How can a binder grip a surface that offers both polar backbone and greasy side chains? This site on a DUF1827 family protein from Lactobacillus sets a strand, whose backbone needs precisely aligned hydrogen-bond partners, beside a partly hydrophobic patch on a helix. Every structure and outcome described here is a computed prediction, plausible but untested by experiment.

The target sequence is: MKLTNLLQLINNLNQNINFFIRINDTRLPLSKITITNTECLIYPGKKALTKAQILSLIKNLHHKGISLKIVDKEKRIPIYGIQINLEKSIVTLV

The starting nanobody, numbered sequentially rather than by an antibody scheme, is: QVQLVETGGGLVQPGGSLRLSCTASGFTFSSYAMNWVRQAPGKGLEWLSGILSSGGHTYYADSVKGRFTISRDNAKNTLYLQMNSLQPDDTAVYFCAKANGNFIFFNPTRGAIDYWGQGTQVTVSS

Structure prediction before any mutation:
Amino acid sequence: MKLTNLLQLINNLNQNINFFIRINDTRLPLSKITITNTECLIYPGKKALTKAQILSLIKNLHHKGISLKIVDKEKRIPIYGIQINLEKSIVTLV
Amino acid sequence: QVQLVETGGGLVQPGGSLRLSCTASGFTFSSYAMNWVRQAPGKGLEWLSGILSSGGHTYYADSVKGRFTISRDNAKNTLYLQMNSLQPDDTAVYFCAKANGNFIFFNPTRGAIDYWGQGTQVTVSS
């Protein structure tokens, strides 16, 4: 999954929607983003980022065609899709 | 038991149109996002389009955006794919697919899809 693919999938969602990641059947808050030349790395933590906060963190990124990966204890985990719950206002990267 | 049955495939000339249907049974269709994926001969699965449970949110791969239209009729438990401006590169077996809840597959792999049908063959040839 590329960062541009995620941005297209979430484009029409509410700015306040909260982001989570799924690691080993556990849903954890998406709390941190690190950008390299080739990858957008996302980390679990205490508090979920909103769509607005994620967009703010990447607004100055020159090239958004970079790979998107979940990081769990130094392991990079691929992302297969997103689960959207509009009633609870959450998105989970799976 | 969950069943997904794709129909509407066939042979069509380049530039032609087809409408695919997927009839669902064995689950509450209106509670799930649905996806279309395809597999060309000798290639992996390609995600094409997704639609949320209500039908109000749709998503398309860049390769089909503007040519394909996903829709659903929750009263008939049926998912649709209108395919226009078909080209030889669209030749594939087309599947409807789901996972739990409102799930949109972006990088489908065999292990990530909970349920899919037998598929319907679409062949685009002059």
């Amino acid at each position: 999954m590329k960062l541009t693919n995620l941005l297209q999938l979430i484009n029409n969602l509410n700015q306040n929607i909260n982001f989570f990641i799924r690691i080993n059947d556990t849903r954890l808050p998406l709390s941190k983003i690190t950008i390299t030349n080739t990858e957008c790395l996302i980390y679990p933590g205490k508090k979920a980022l909103t769509k607005a906060q994620i967009l703010s963190l990447i607004k100055n990124l020159h090239h958004k065609g970079i790979s998107l990966k979940i990081v769990d204890k130094e392991k990079r985990i691929p992302i297969y899709g997103i689960q959207i719950n509009l009633e609870k206002s959450i998105v989970t990267l799976v | 038991q969950v069943q997904l049955v794709e129909t509407g495939g066939g042979l069509v000339q380049p530039g032609g149109s087809l409408r695919l249907s997927c009839t669902a049974s064995g689950f509450t269709f209106s509670s799930y996002a649905m996806n279309w994926v395809r597999q060309a001969p000798g290639k992996g699965l390609e995600w094409l389009s997704g639609i949320l449970s209500s039908g109000g949110h749709t998503y398309y791969a860049d390769s089909v955006k503007g040519r394909f239209t996903i829709s659903r009729d929750n009263a008939k438990n049926t998912l649709y794919l209108q395919m226009n401006s078909l080209q030889p590169d669209d030749t594939a077996v087309y599947f409807c697919a789901k996972a739990n809840g409102n799930f949109i597959f972006f990088n489908p792999t065999r292990g990530a899809i909970d349920y899919w049908g037998q598929g319907t063959q679409v062949t685009v040839s002059s």

In this first baseline, the binder's CDR3 runs along the target strand. Its N102 pairs backbone to backbone with target I84, I104 with I82, and both F106 and N107 with Y80. Binder F103 lies across the strand, while L52 and Y59 of CDR2 add hydrophobic contacts.

## Mutant 1: F105L

F105L comes out far behind in the prediction. Binder F105 only grazes target Y80 and G81, yet with leucine there the nanobody has no reliable placement. Such light contacts do not explain the loss, though the ring may help shape CDR3.

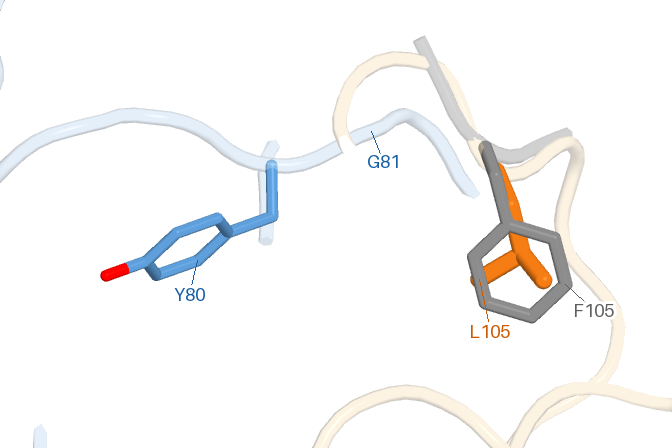
F105L is shown near target Y80 and G81, with the old side chain gray, the new one orange and target residues blue. Each close-up shows one of several predicted models, with close polar atoms joined by dashes; the text follows the consensus of the predictions, so the two can differ.

## Mutant 2: F106R and N107Q

Together, F106R and N107Q fall far behind the baseline. Both original residues bond to the backbone of target Y80, and F106 also rests against target M1, N5 and L9. The mutant's position on the target is uncertain, and the pair gives no way to apportion blame.

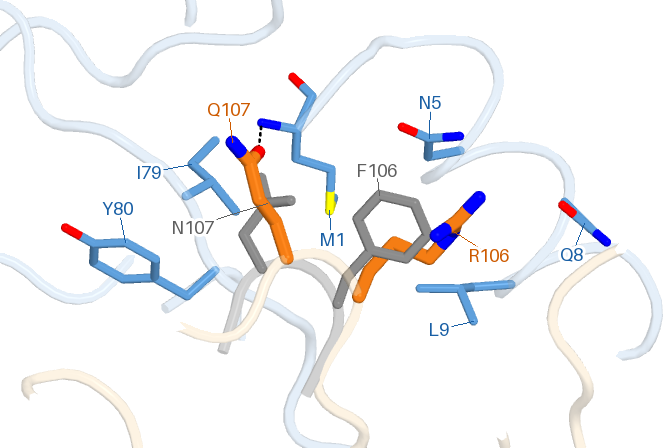
F106R and N107Q appear with target M1, N5, L9 and Y80.

## Mutant 3: F106V

With F106V, the design comes out ahead in the prediction and becomes the baseline. Valine keeps the backbone bond to target Y80 and the contacts with M1, N5 and L9, and adds G81. A compact, β-branched side chain may settle closer to the strand; an aromatic ring appears unnecessary here.

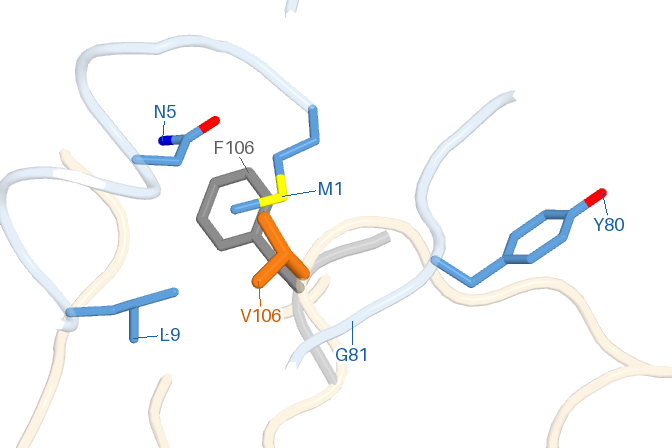
F106V is drawn among target M1, N5, L9, Y80 and G81.

## Mutant 4: N107Q

N107Q lands behind the new baseline. Glutamine retains the backbone pairing with target Y80, presses against M1 and Y80, and hydrogen-bonds to the backbone of M1. These added contacts leave the setback unexplained, although ordering a longer side chain could cost more than they return.

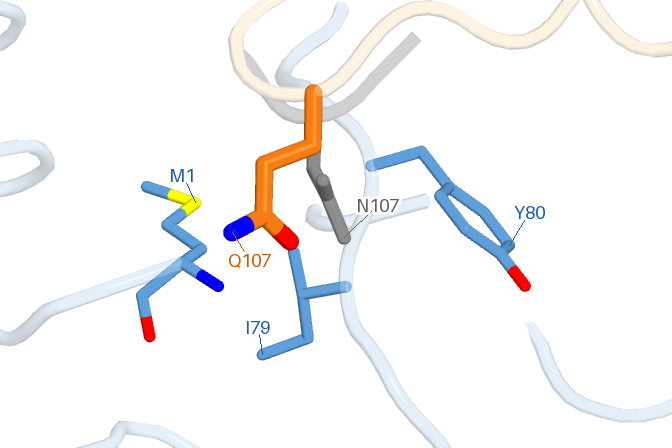
N107Q is shown beside target M1, I79 and Y80.

## Mutant 5: H57L

The CDR2 mutation H57L comes out about level and is not carried forward. Histidine brushes target L86, whereas leucine leans on target N12. Placing a hydrocarbon against a polar loop residue probably offers little advantage.

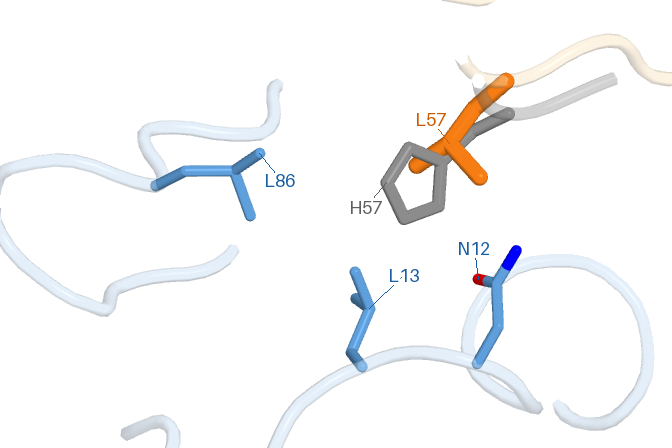
H57L appears with target N12, L13 and L86.

## Mutant 6: G101H and F103L

The prediction puts G101H with F103L far behind, with no dependable binding geometry. In the baseline, binder G101 skims target Q83, and F103 covers target G81, I82, Q83 and V94. Leucine may cover that stretch less well than a flat ring, or histidine may crowd a turn suited to glycine.

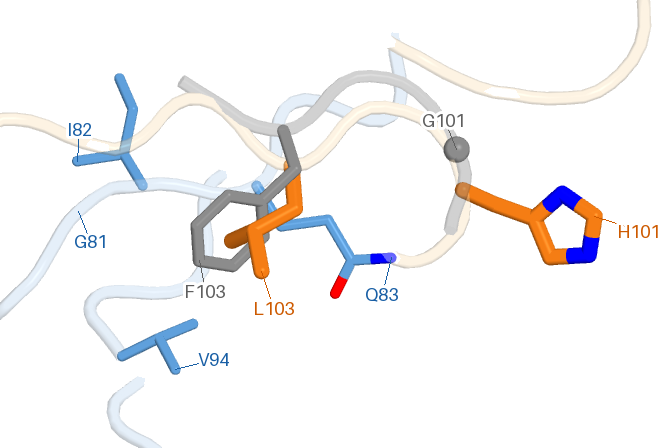
G101H and F103L are drawn with target G81, I82, Q83 and V94.

## Mutant 7: Y59H and N102Q

Combining Y59H and N102Q leaves the design far behind. Binder H59 still meets target L9, and Q102 keeps its backbone bond to target I84 while gaining side contact with it. Elsewhere, binder V106 loses touch with target N5. That hints at a shifted loop, but scarcely accounts for so large a drop.

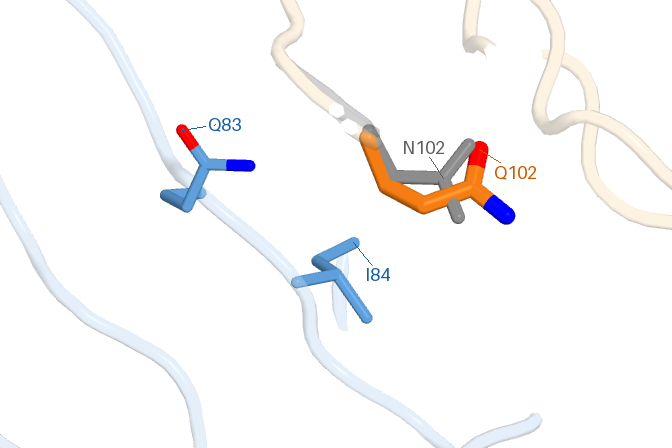
N102Q is shown next to target Q83 and I84.

## Mutant 8: N102T

On its own, N102T finishes far behind in the prediction. Asparagine pairs with the backbone of target I84, while the threonine mutant finds no convincing fit. Although that bond uses main-chain atoms, branching close to the backbone may disturb the conformation that presents them.

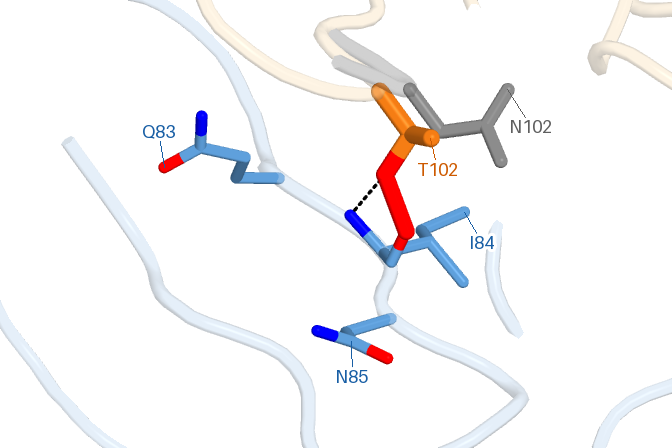
N102T appears alongside target Q83, I84 and N85.

## Mutant 9: N102R and T109F

N102R plus T109F also comes out far behind, and the complex cannot be placed with confidence. Binder T109 has only a glancing contact with target Y80, whereas N102 bonds to I84. The repeated losses when N102 changes suggest that asparagine suits this loop, though T109F may contribute.

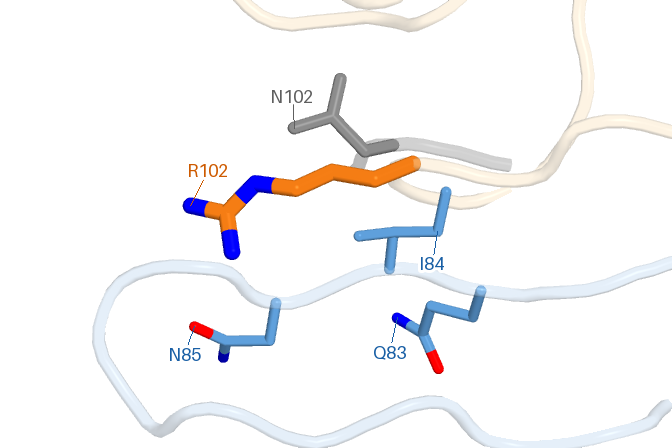
N102R is drawn near target Q83, I84 and N85.

## Mutant 10: L52R and N100V

The mutant carrying L52R and N100V trails far behind, without a trustworthy pose. In the baseline, binder L52 sits against target I84, and N100 makes a backbone hydrogen bond with target Q83. A charge beside hydrophobic I84 could be costly, as could losing a small polar residue at 100.

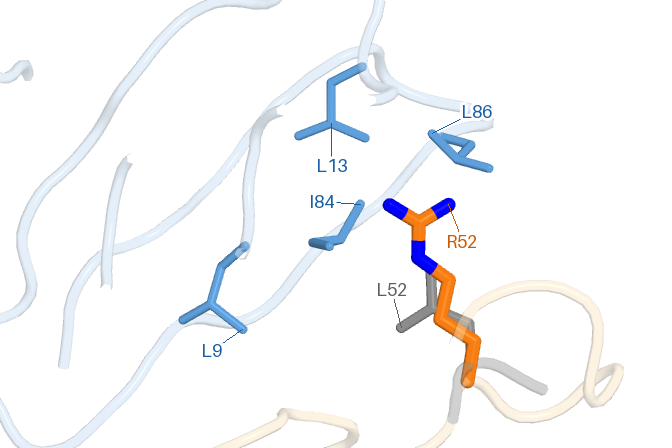
L52R is shown among target L9, L13, I84 and L86.

## Mutant 11: F103V and I104Y

F103V and I104Y send the design far behind in the prediction, leaving its docking uncertain. Valine probably cannot span the target surface from G81 to V94 as phenylalanine does. A bulky tyrosine at 104 might also upset that position's backbone pairing with target I82.

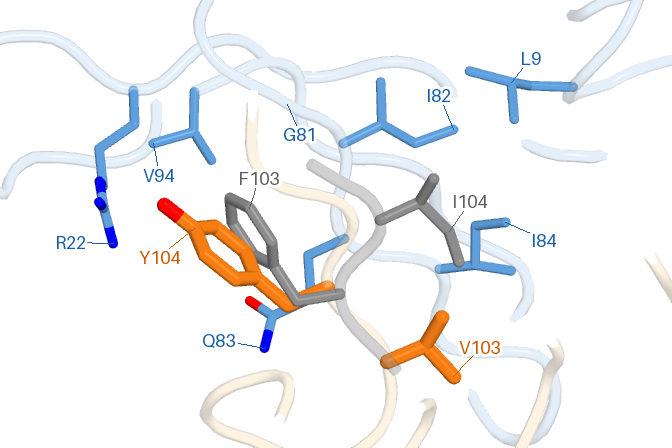
The F103V and I104Y mutant is laid onto the earlier design's pose, with target L9, G81, I82, Q83, I84 and V94.

## Mutant 12: N100D and A112S

N100D and A112S move the design ahead, and both join V106 in the baseline. Aspartate, close to asparagine in shape, preserves the backbone hydrogen bond with target Q83. Serine lies against target Y80, where alanine has no consistent contact. Either the added contact or the new charge could be responsible.

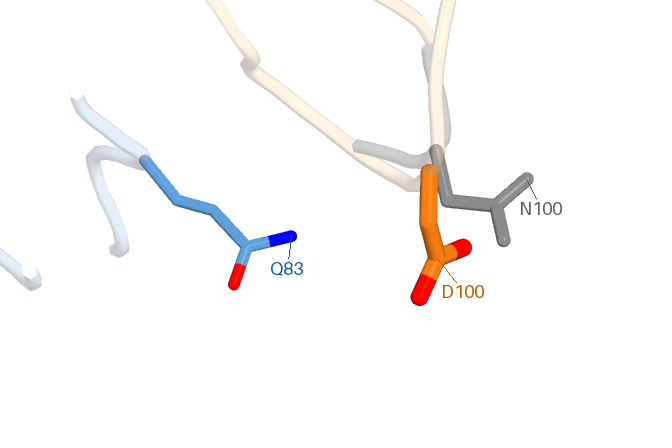
N100D appears beside target Q83.

## Mutant 13: L52V and I104V

Against this baseline, L52V with I104V comes out far behind and has no well-defined placement. Binder L52 normally touches target I84, and I104 pairs with the backbone of I82. Each mutation removes just one carbon, suggesting that at least one position depends on an exact hydrophobic fit.

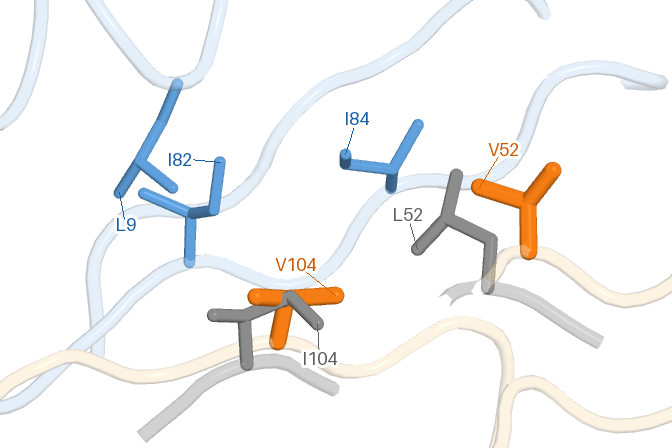
L52V and I104V are drawn with target L9, I82 and I84.

## Mutant 14: Y59W and V106R

The prediction places Y59W with V106R ahead, and both are carried forward. Tyrosine at 59 contacts target L9; tryptophan keeps that contact, reaches I84 and hydrogen-bonds to the L9 backbone, presumably through its ring NH. Arginine at 106 retains target M1, N5 and the Y80 backbone bond, exchanging G81 for L9. Meanwhile, binder N107 gains contact with target M1, and binder L52 parts from I84.

Arginine's long hydrocarbon stem may supply packing while its charge stays in water. Neither mutation can take sole credit, but arginine is tolerated in this setting, despite its presence in mutant 2.

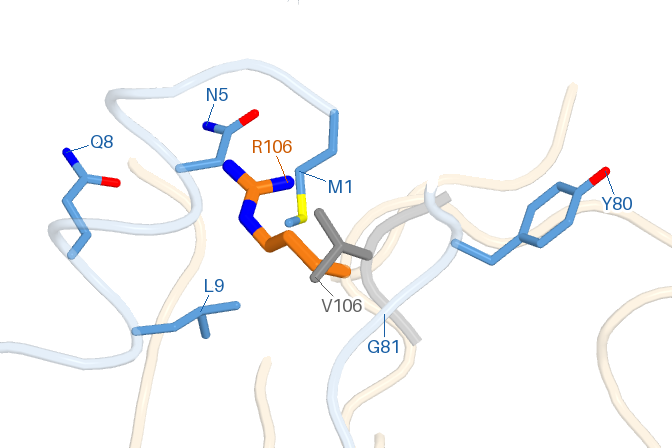
V106R is shown among target M1, N5, Q8, L9, Y80 and G81.

## Mutant 15: D100Q and P108M

With D100Q and P108M, the design drops far behind and loses its clear orientation on the target. Binder D100 bonds with target Q83, while P108 hardly reaches Y80. Proline's rigidity may hold CDR3 in shape, or glutamine may be too long for position 100.

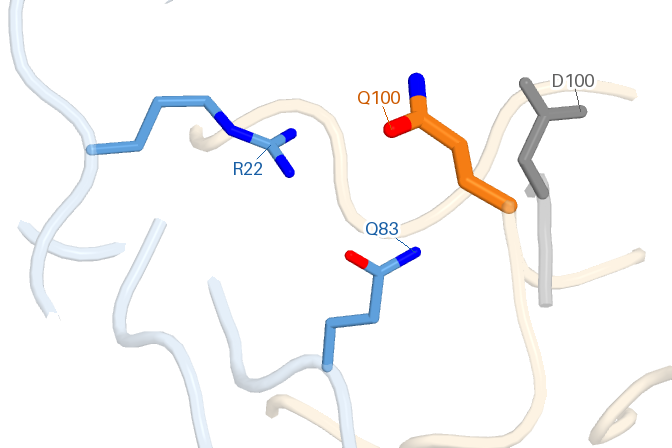
D100Q is shown with target R22 and Q83, with the mutant laid onto the earlier design's pose.

## Mutant 16: D100L and N107W

D100L paired with N107W comes out far behind in the prediction, and no credible complex emerges. In the baseline, D100 bonds with target Q83, while N107 nestles against target M1 and Y80 and pairs with the Y80 backbone. Larger hydrophobic side chains may distort the loop at either position.

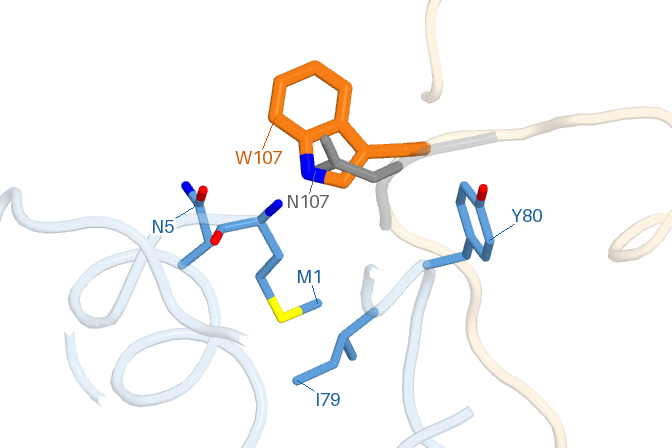
N107W appears with target M1, N5, I79 and Y80.

## The resulting design

The best design is mutant 14, which comes out far ahead of the start and has a confidently predicted interface. It carries Y59W, N100D, F106R and A112S.

Its sequence is: QVQLVETGGGLVQPGGSLRLSCTASGFTFSSYAMNWVRQAPGKGLEWLSGILSSGGHTWYADSVKGRFTISRDNAKNTLYLQMNSLQPDDTAVYFCAKADGNFIFRNPTRGSIDYWGQGTQVTVSS

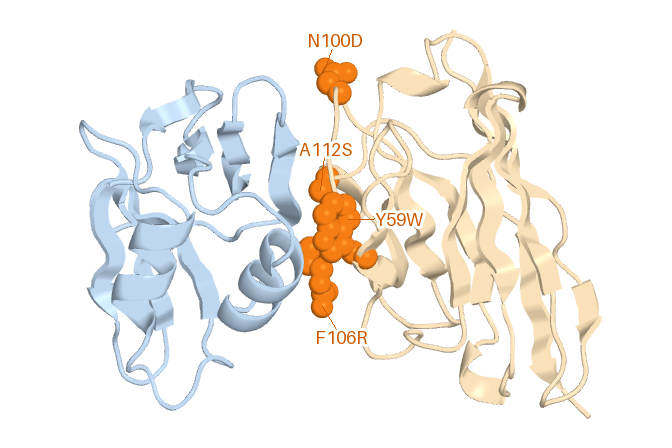
The whole final complex shows the target in pale blue and the binder in pale orange, with side chains that differ from the start as orange spheres.

## What this target wants

The predictions favor a CDR3 that pairs with the target strand at Y80, I82 and I84, using binder positions 102, 104, 106 and 107. They favor keeping N102, the broad ring of F103, I104 and N107, along with a short polar residue at 100, though the evidence for 100, 103 and 104 comes only from paired mutations.

There is more freedom toward the helix. Binder position 106 accepts valine or, alongside W59, arginine against target M1 and N5. The best design also bridges target L9 and I84 with tryptophan at 59 and sets a small serine at 112 against Y80.

The predictions argue against replacing binder N102, lengthening N107 or trading F105 for leucine, and suggest caution at L52, G101 and P108. Above all, they discourage treating a side chain as expendable because it makes little contact, since it may be holding the backbone where the target needs it.